A minibinder against CtsR, mutation by mutation

The binder covers a mostly helical surface near the C-terminal end of its target, the transcriptional regulator CtsR from Halobacteroidaceae. The patch is rich in leucine, valine and methionine, with charged side chains and loop backbone around it. The 67-residue binder lays two helices across it.

Target sequence: MKSLSDNIEEYIKGLLKVNNTIKIQRNKLADKFNCVPSQINYVLQTRFSFEKGYIIESYRGGNGYIKVTKIRLNINQNIINRLYNMIGDYINQKQAFSLIERLFEEEIISFSEKLLLEAMVNRDSIGLSLPTRDSVRARLLKNVLQTLLRVKR

Starting binder: NDSEERFVRIMRSLLFALAEIKRENKNSDAVRELLRSKRRIMKPFVEAIGNPEAEEVLRLFDALLAS

This is the structural model for those sequences.
């Protein structure tokens, strides 16, 4: 079920849970997974690209190592704070969907997370008359935004 | 894994907001209906994850509905 690439990715992501930056020696990692160093390079290029939120730096020389850095949320915190401040005591469905779309476009939330939030704020799913419906929607999104600010704590 | 753990934290933040609304509006039929609706919506997401932390979200909904 899991490929070798999946196992390597899972291991590296596990190390990055503890620290934003790790140093790995390509040969030691290849030995750990009983593969060639080119397979490690493939995983880094495809699963840990800049587009996926990572910085890869190769250092050659004696020990030779790769530094993997997970890009963290300083810019995202600014965006999240701005979106939070845009929510008053009430938010209508159109505004809520636009906010959720912005979070997705900025890669702050995943597609699955977008689907959950859209379902939770949909007019049909809230079942209350205005303005209570708009107030519930605002409270749900504010709590989610606060949680997104604390993701790495 | 990280993506599942994060998803569960988002589900719990939604539940926390609903719990606050319930505490402010005890014995409201409208709020009870809201909770039932949100539980129904969240259930397939819990089932897709299938881990004990996600399953606890539904148990917390049920406890909230019973209170």
């Amino acid at each position: 079920m899991k490929s070798l690439s999946d196992n390597i990715e899972e291991y590296i992501k596990g190390l990055l849970k503890v620290n934003n930056t790790i140093k790995i020696q390509r040969n030691k990692l290849a030995d750990k997974f009983n593969c060639v160093p080119s397979q490690i390079n493939y995983v880094l290029q495809t699963r840990f690209s800049f587009e996926k939120g990572y910085i890869i730096e190769s250092y050659r020389g004696g020990n030779g190592y790769i530094k993997v850095t997970k890009i963290r949320l300083n810019i995202n915190q600014n965006i999240i704070n701005r979106l939070y401040n845009m929510i008053g005591d009430y938010i209508n469905q159109k505004q809520a969907f636009s906010l959720i779309e912005r979070l997705f476009e900025e890669e702050i939330i995943s597609f699955s997370e977008k689907l959950l939030l859209e379902a939770m704020v949909n007019r049909d799913s809230i079942g209350l008359s205005l303005p209570t419906r708009d107030s519930v929607r605002a409270r749900l999104l504010k709590n989610v935004l606060q949680t997104l600010l604390r993701v790495k704590r | 894994n990280d993506s599942e753990e994060r998803f569960v934290r988002i589900m719990r933040s939604l539940l926390f907001a609903l719990a606050e609304i319930k505490r402010e509006n005890k014995n409201s039929d409208a709020v009870r209906e809201l909770l039932r609706s949100k539980r129904r919506i969240m259930k397939p997401f819990v089932e897709a994850i299938g881990n004990p932390e996600a399953e606890e979200v539904l148990r917390l909904f049920d406890a909230l509905l019973a209170s």

Every structure and outcome here is a computer model's view of the interface, with nothing measured in a lab. All mutations are in the binder, and each mutant is built on, and compared with, the best design so far.

1. A17G and L18P change the first helix, where Ala17 rests on target Leu140 and Asn143, and Leu18 also meets Leu140. According to the structural model, the pair sharply decreases binding. No reliable placement on the target emerges. Glycine and proline both destabilize helices, so either could be responsible.

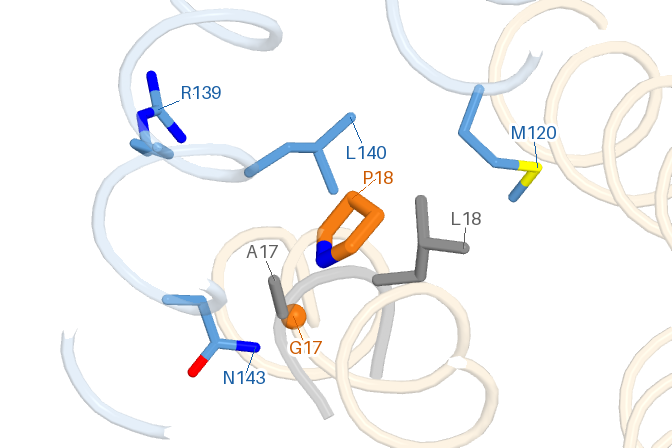
A17G and L18P near target Leu140 and Asn143, with old side chains gray, new ones orange and target residues blue. Dashes in these pictures mark polar contacts in a single prediction; only those that persist from model to model count as bonds in the text.

2. I10V shortens an isoleucine lying against target Glu113, Val144 and Leu148. Per the model, it probably impairs recognition. Valine keeps Glu113 and Val144 but loses Leu148, suggesting that this hydrophobic spot needs isoleucine's extra reach.

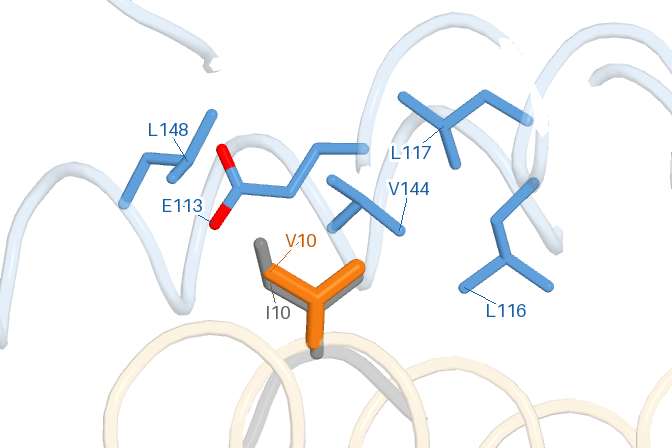
I10V with target Glu113, Val144 and Leu148.

3. R6H and F7M come together. Arg6 forms a salt bridge with target Glu113 and a hydrogen bond to the Ile108 backbone, while Phe7 sits on Ser112, Glu113 and Leu116. Introduced into the best design so far, they produce a predicted gain in binding and are kept. His6 hydrogen-bonds to Glu113 and contacts Arg153. Met7 retains phenylalanine's partners and adds a backbone hydrogen bond to Glu113, and binder Met11 now meets Leu116. The helix may seat more closely, though neither mutation can be credited alone.

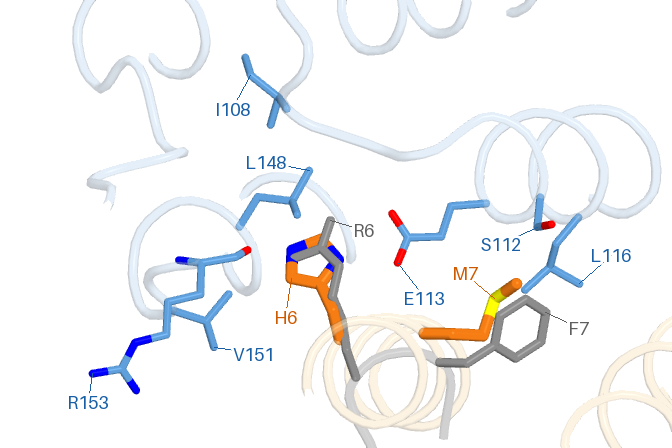
R6H and F7M with target Ser112, Glu113, Leu116 and Arg153.

4. R9T replaces an arginine that leans on target Val151. The predicted binding verdict is neutral, so Arg9 stays. Threonine only grazes Thr147 and Val151, which suggests the arginine contact contributes little.

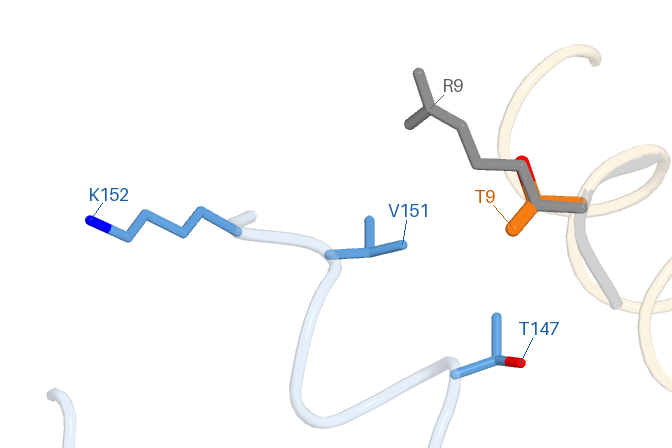
R9T beside target Thr147 and Val151.

5. M7Q and I21V alter Met7, on target Ser112, Glu113 and Leu116, and Ile21, on Val136 and Arg139. According to the structural model, binding is essentially unaffected, and neither is adopted. Gln7 trades Leu116 for a hydrogen bond to Ser112, Val21 keeps only Val136, and binder His6 picks up Val151. The gains may offset the losses.

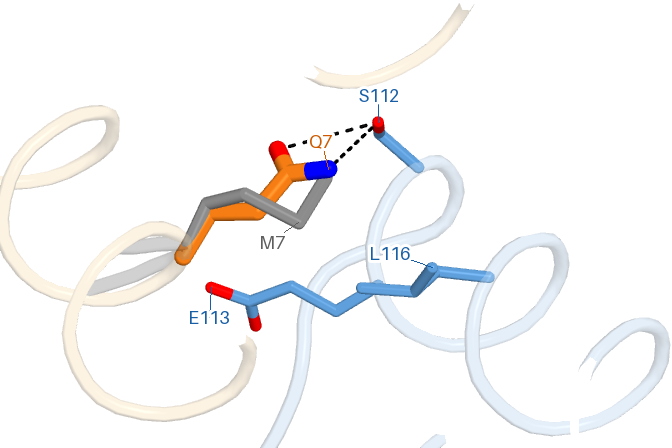
M7Q with target Ser112, Glu113 and Leu116, the old binder overlaid on the new pose.

6. M7E puts an acid in place of that methionine, next to target Ser112, Glu113 and Leu116. Per the model, recognition probably stays intact, and Met7 remains. Glutamate hydrogen-bonds to Ser112 and preserves the backbone bond to Glu113, but brings two negative charges close. Perhaps this edge is exposed enough for water to soften the repulsion.

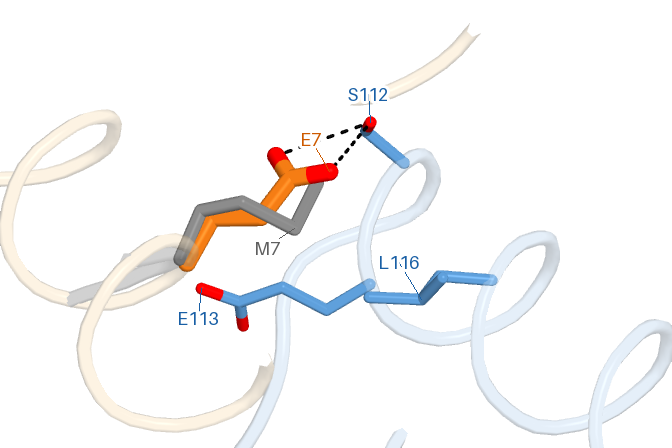
M7E near target Ser112, Glu113 and Leu116.

7. S13Y and S37R enlarge Ser13, which contacts target Thr147, and second-helix Ser37, which just brushes Asp124. Together they produce a large predicted loss in binding. Tyr13 lies on Asn143 and Thr147 and hydrogen-bonds to Arg150, and Arg37 bonds to the backbone of Ser125 and Ile126. Meanwhile, binder Ile10 loses Leu148, Ile21 loses Arg139 and Leu34 loses Val136. The added bulk may shift the binder off its existing packing.

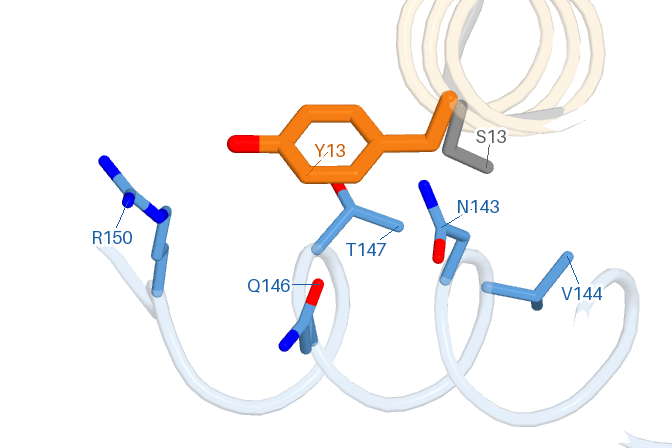
S13Y among target Asn143, Thr147 and Arg150.

8. M11R and F45V change Met11, on target Leu116, and Phe45, on Leu115 and Leu116. The predicted binding verdict is strongly unfavorable, and the model cannot settle on a complex. A charge against these leucines, a smaller side chain covering them, or both could explain it.

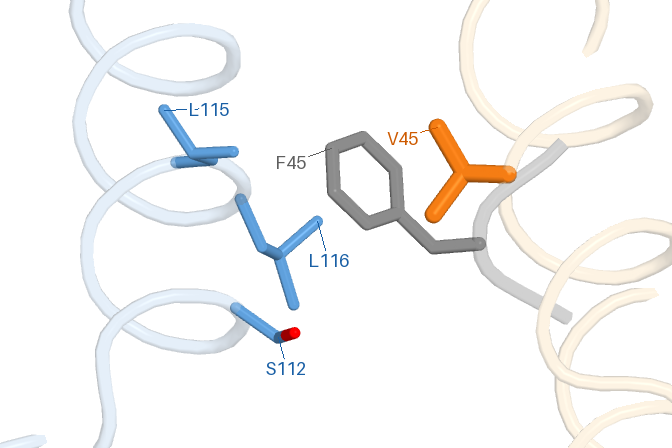
F45V by target Leu115 and Leu116, the mutant overlaid on the earlier design's pose.

9. F16V, I21T and E33T are combined. Phe16 skims target Asn143, Ile21 contacts Val136 and Arg139, and Glu33 has no consistent partner. According to the structural model, binding is about the same, and the set is dropped. Thr21 hydrogen-bonds to Arg139, which binder Ala17 and Glu20 now also press against, while Val136 loses both residue 21 and Leu34. Polar contact seems able to compensate here.

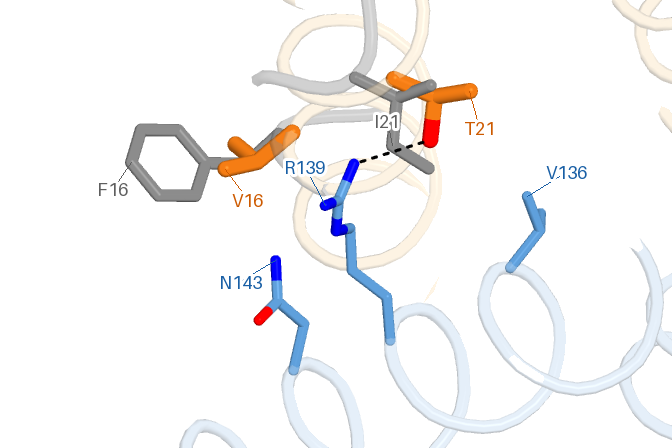
I21T and F16V with target Val136, Arg139 and Asn143.

10. D2A and I41V affect Asp2, which makes no lasting target contact, and Ile41, which covers target Ala119 and Met120. Per the model, recognition is probably unchanged, and neither is kept. Ala2 stays uninvolved and Val41 reaches both partners, so this shortening apparently costs little.

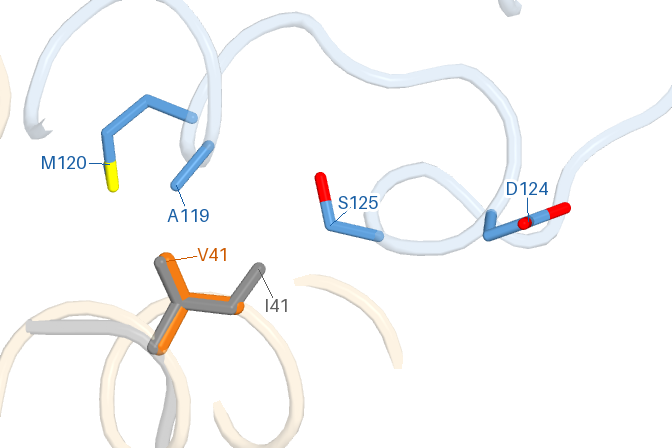
I41V against target Ala119 and Met120.

11. E20D shortens the glutamate that forms a salt bridge with target Arg139. It produces no net change in predicted binding, and Glu20 stays. Aspartate hardly reaches Arg139, and binder Ser13 slips off Thr147. This bridge looks dispensable, possibly because binder Glu24 can pair with the same arginine.

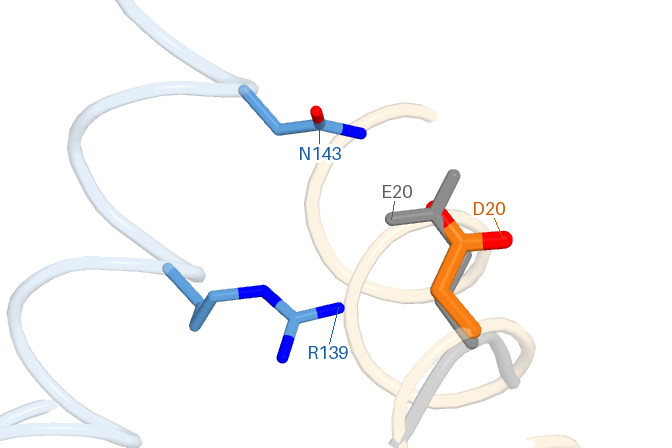
E20D near target Arg139 and Asn143.

12. L14F enlarges a leucine nestled among target Leu116, Leu117, Met120, Leu140 and Val144. The predicted binding verdict is neutral, and leucine is retained. Phenylalanine meets the same residues, so the pocket seems to accept a ring without rewarding it.

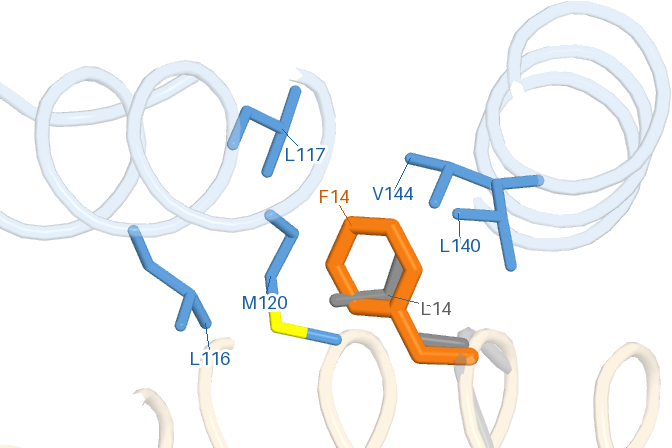
L14F among target Leu116, Leu117, Met120, Leu140 and Val144.

13. S37R, now alone, replaces the serine at the fringe of target Asp124. According to the structural model, it increases binding, and it joins the best design so far. Arg37 hydrogen-bonds to the backbone of Ser125 and Ile126, and binder Lys38 gains Ile126, although Leu34 loses Val136. Arginine's long reach and hydrogen-bond donors suit exposed backbone carbonyls. This points to S13Y, alone or in combination, as the problem in mutant 7.

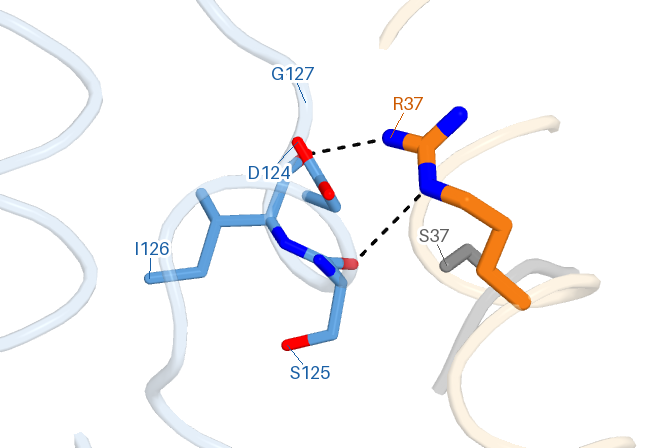
S37R beside target Asp124, Ser125 and Ile126.

14. H6Y, M7F and F45Y change His6, bonded to target Glu113; Met7, on Ser112, Glu113 and Leu116; and Phe45, on Leu115 and Leu116. Per the model, they probably impair recognition severely, and no dependable pose is found. Phe7 was accommodated in the starting binder, so suspicion falls more on crowding at position 6 or a hydroxyl against the leucines, though neither is isolated.

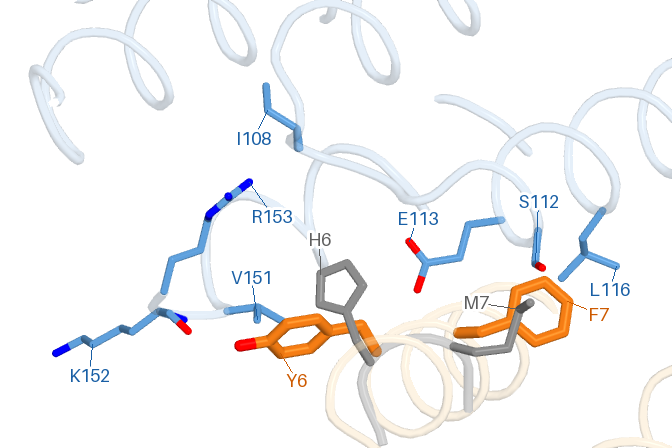
M7F and H6Y near target Ser112, Glu113 and Leu116, the mutant overlaid on the earlier design's pose.

15. H6E and L34K replace His6, the partner of target Glu113, and Leu34, which rests on Ile126. Introduced into the best design so far, they produce a large predicted loss in binding, leaving the binder's position uncertain. Glu6 could repel Glu113, and Lys34 would put a charge on a hydrophobic contact.

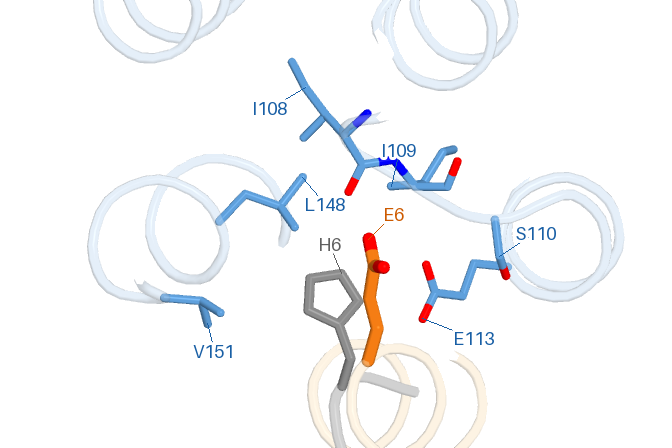
H6E near target Ile108 and Glu113, the mutant overlaid on the earlier design's pose.

16. R9A, A30E and L34M arrive together. Arg9 now only skims target Thr147 and Val151, Ala30 grazes Leu128, and Leu34 contacts Ile126. The predicted binding verdict is favorable, and all three carry forward. Ala9 and Glu30 remain marginal, but Met34 spans Ile126, Leu128 and Val136, and binder Arg37 adds a bond to the Asp124 backbone. Flexible methionine filling that hydrophobic patch is a plausible cause, but it is not tested alone.

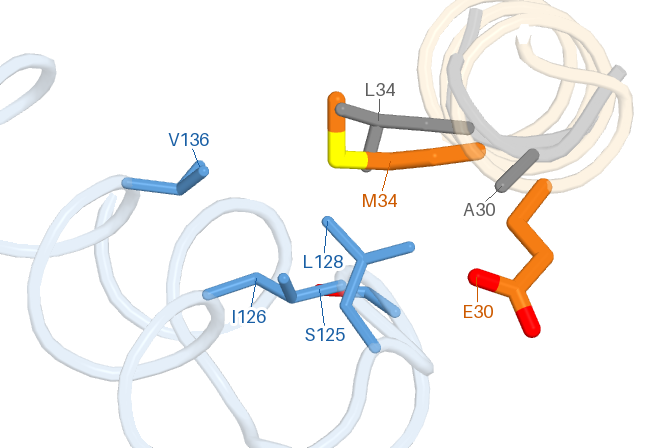
L34M and A30E with target Ile126, Leu128 and Val136.

17. I21F and R23K change Ile21, on target Val136 and Arg139, and Arg23, which has no regular partner. According to the structural model, binding is effectively unaltered, so both are left out. Phe21 extends to Leu128 and Thr132, but binder Glu20 loses its salt bridge with Arg139. The extra contact may be too peripheral to matter, or may be cancelled by that loss.

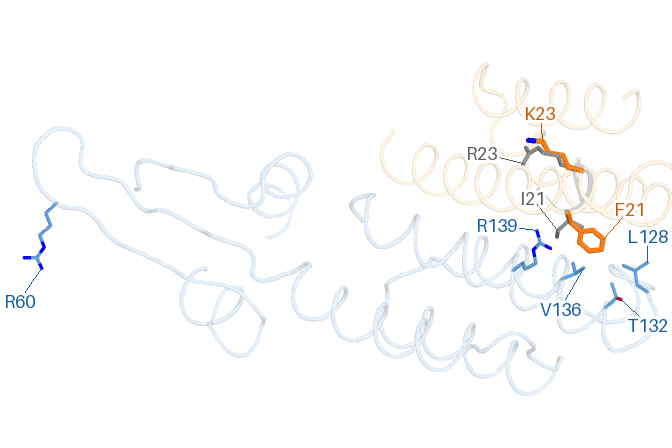
I21F and R23K with target Leu128, Thr132, Val136 and Arg139.

18. S13P, I21A and E24Y all fall in the first helix. Ser13 contacts target Thr147 and makes a backbone hydrogen bond with Asn143, Ile21 meets Val136 and Arg139, and Glu24 pairs with Arg139. Per the model, recognition is probably badly impaired, with no trustworthy complex. Proline may distort the helix, while the other mutations would remove packing and a salt bridge.

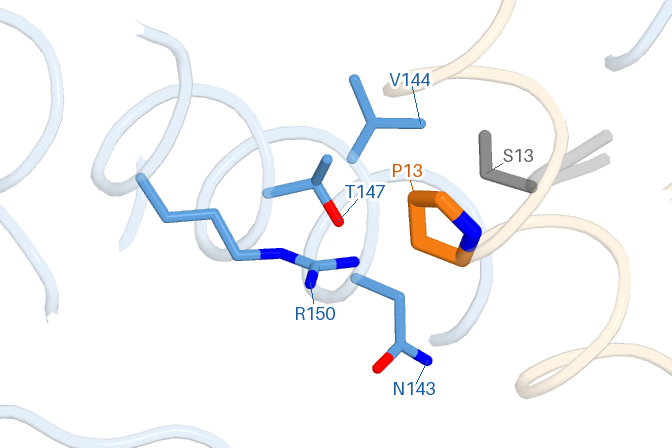
S13P near target Asn143 and Thr147.

19. H6E, A17W and M34F replace His6, on target Glu113, Val151 and Arg153; Ala17, on Leu140 and Asn143; and Met34, on Ile126, Leu128 and Val136. They produce a large predicted loss in binding and are discarded. No convincing pose remains to inspect. Tryptophan may not fit in alanine's space, and H6E again places an acid by Glu113, but the blame cannot be apportioned.

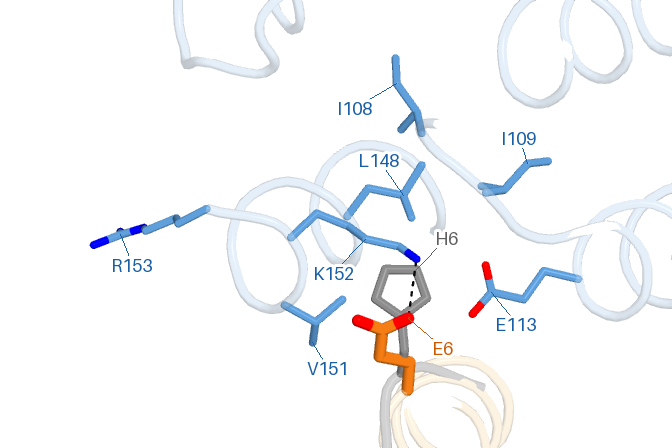
H6E with target Glu113, Val151 and Arg153.

The best design overall is mutant 16, carrying R6H, F7M, R9A, A30E, L34M and S37R. Its interface is confidently modelled, and its predicted binding is far better than the starting binder's.

Final binder: NDSEEHMVAIMRSLLFALAEIKRENKNSDEVREMLRRKRRIMKPFVEAIGNPEAEEVLRLFDALLAS

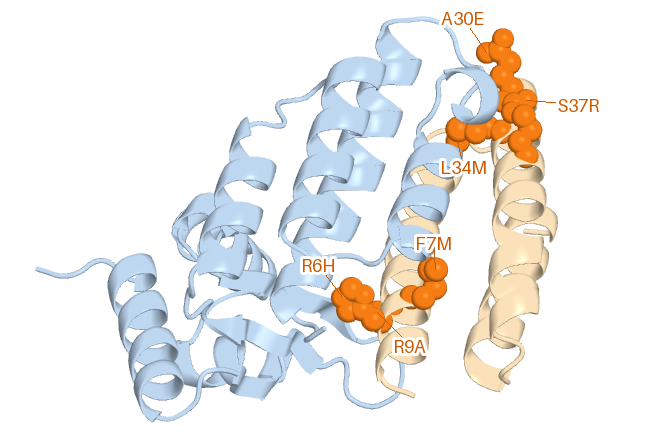
The whole final complex, with the target pale blue, the binder pale orange and side chains that differ from the start as orange spheres.

The predictions favor a hydrophobic center on this target. Binder position 10 needs enough length to reach target Leu148, and position 14 takes leucine or phenylalanine. Binder Met11, Leu18, Ile41, Met42 and Phe45 cover the rest of the patch around target Leu116, Met120 and Leu140.

At the edges, the favored designs offer a hydrogen-bond donor to target Glu113 from binder His6, and address the backbone around target Ser125 with Arg37 and Lys38. Met34 supplies flexible hydrophobic contact with target Ile126, Leu128 and Val136, while binder Glu20 and Glu24 face target Arg139. Binder positions 7, 9, 20 and 21 tolerate some variety.

The predictions argue against shortening Ile10. More tentatively, since these mutations appear only in combinations, they disfavor proline or glycine within the first helix, large rings at 13 or 17, an acid at 6, positive charges at 11 or 34, and replacing Phe45.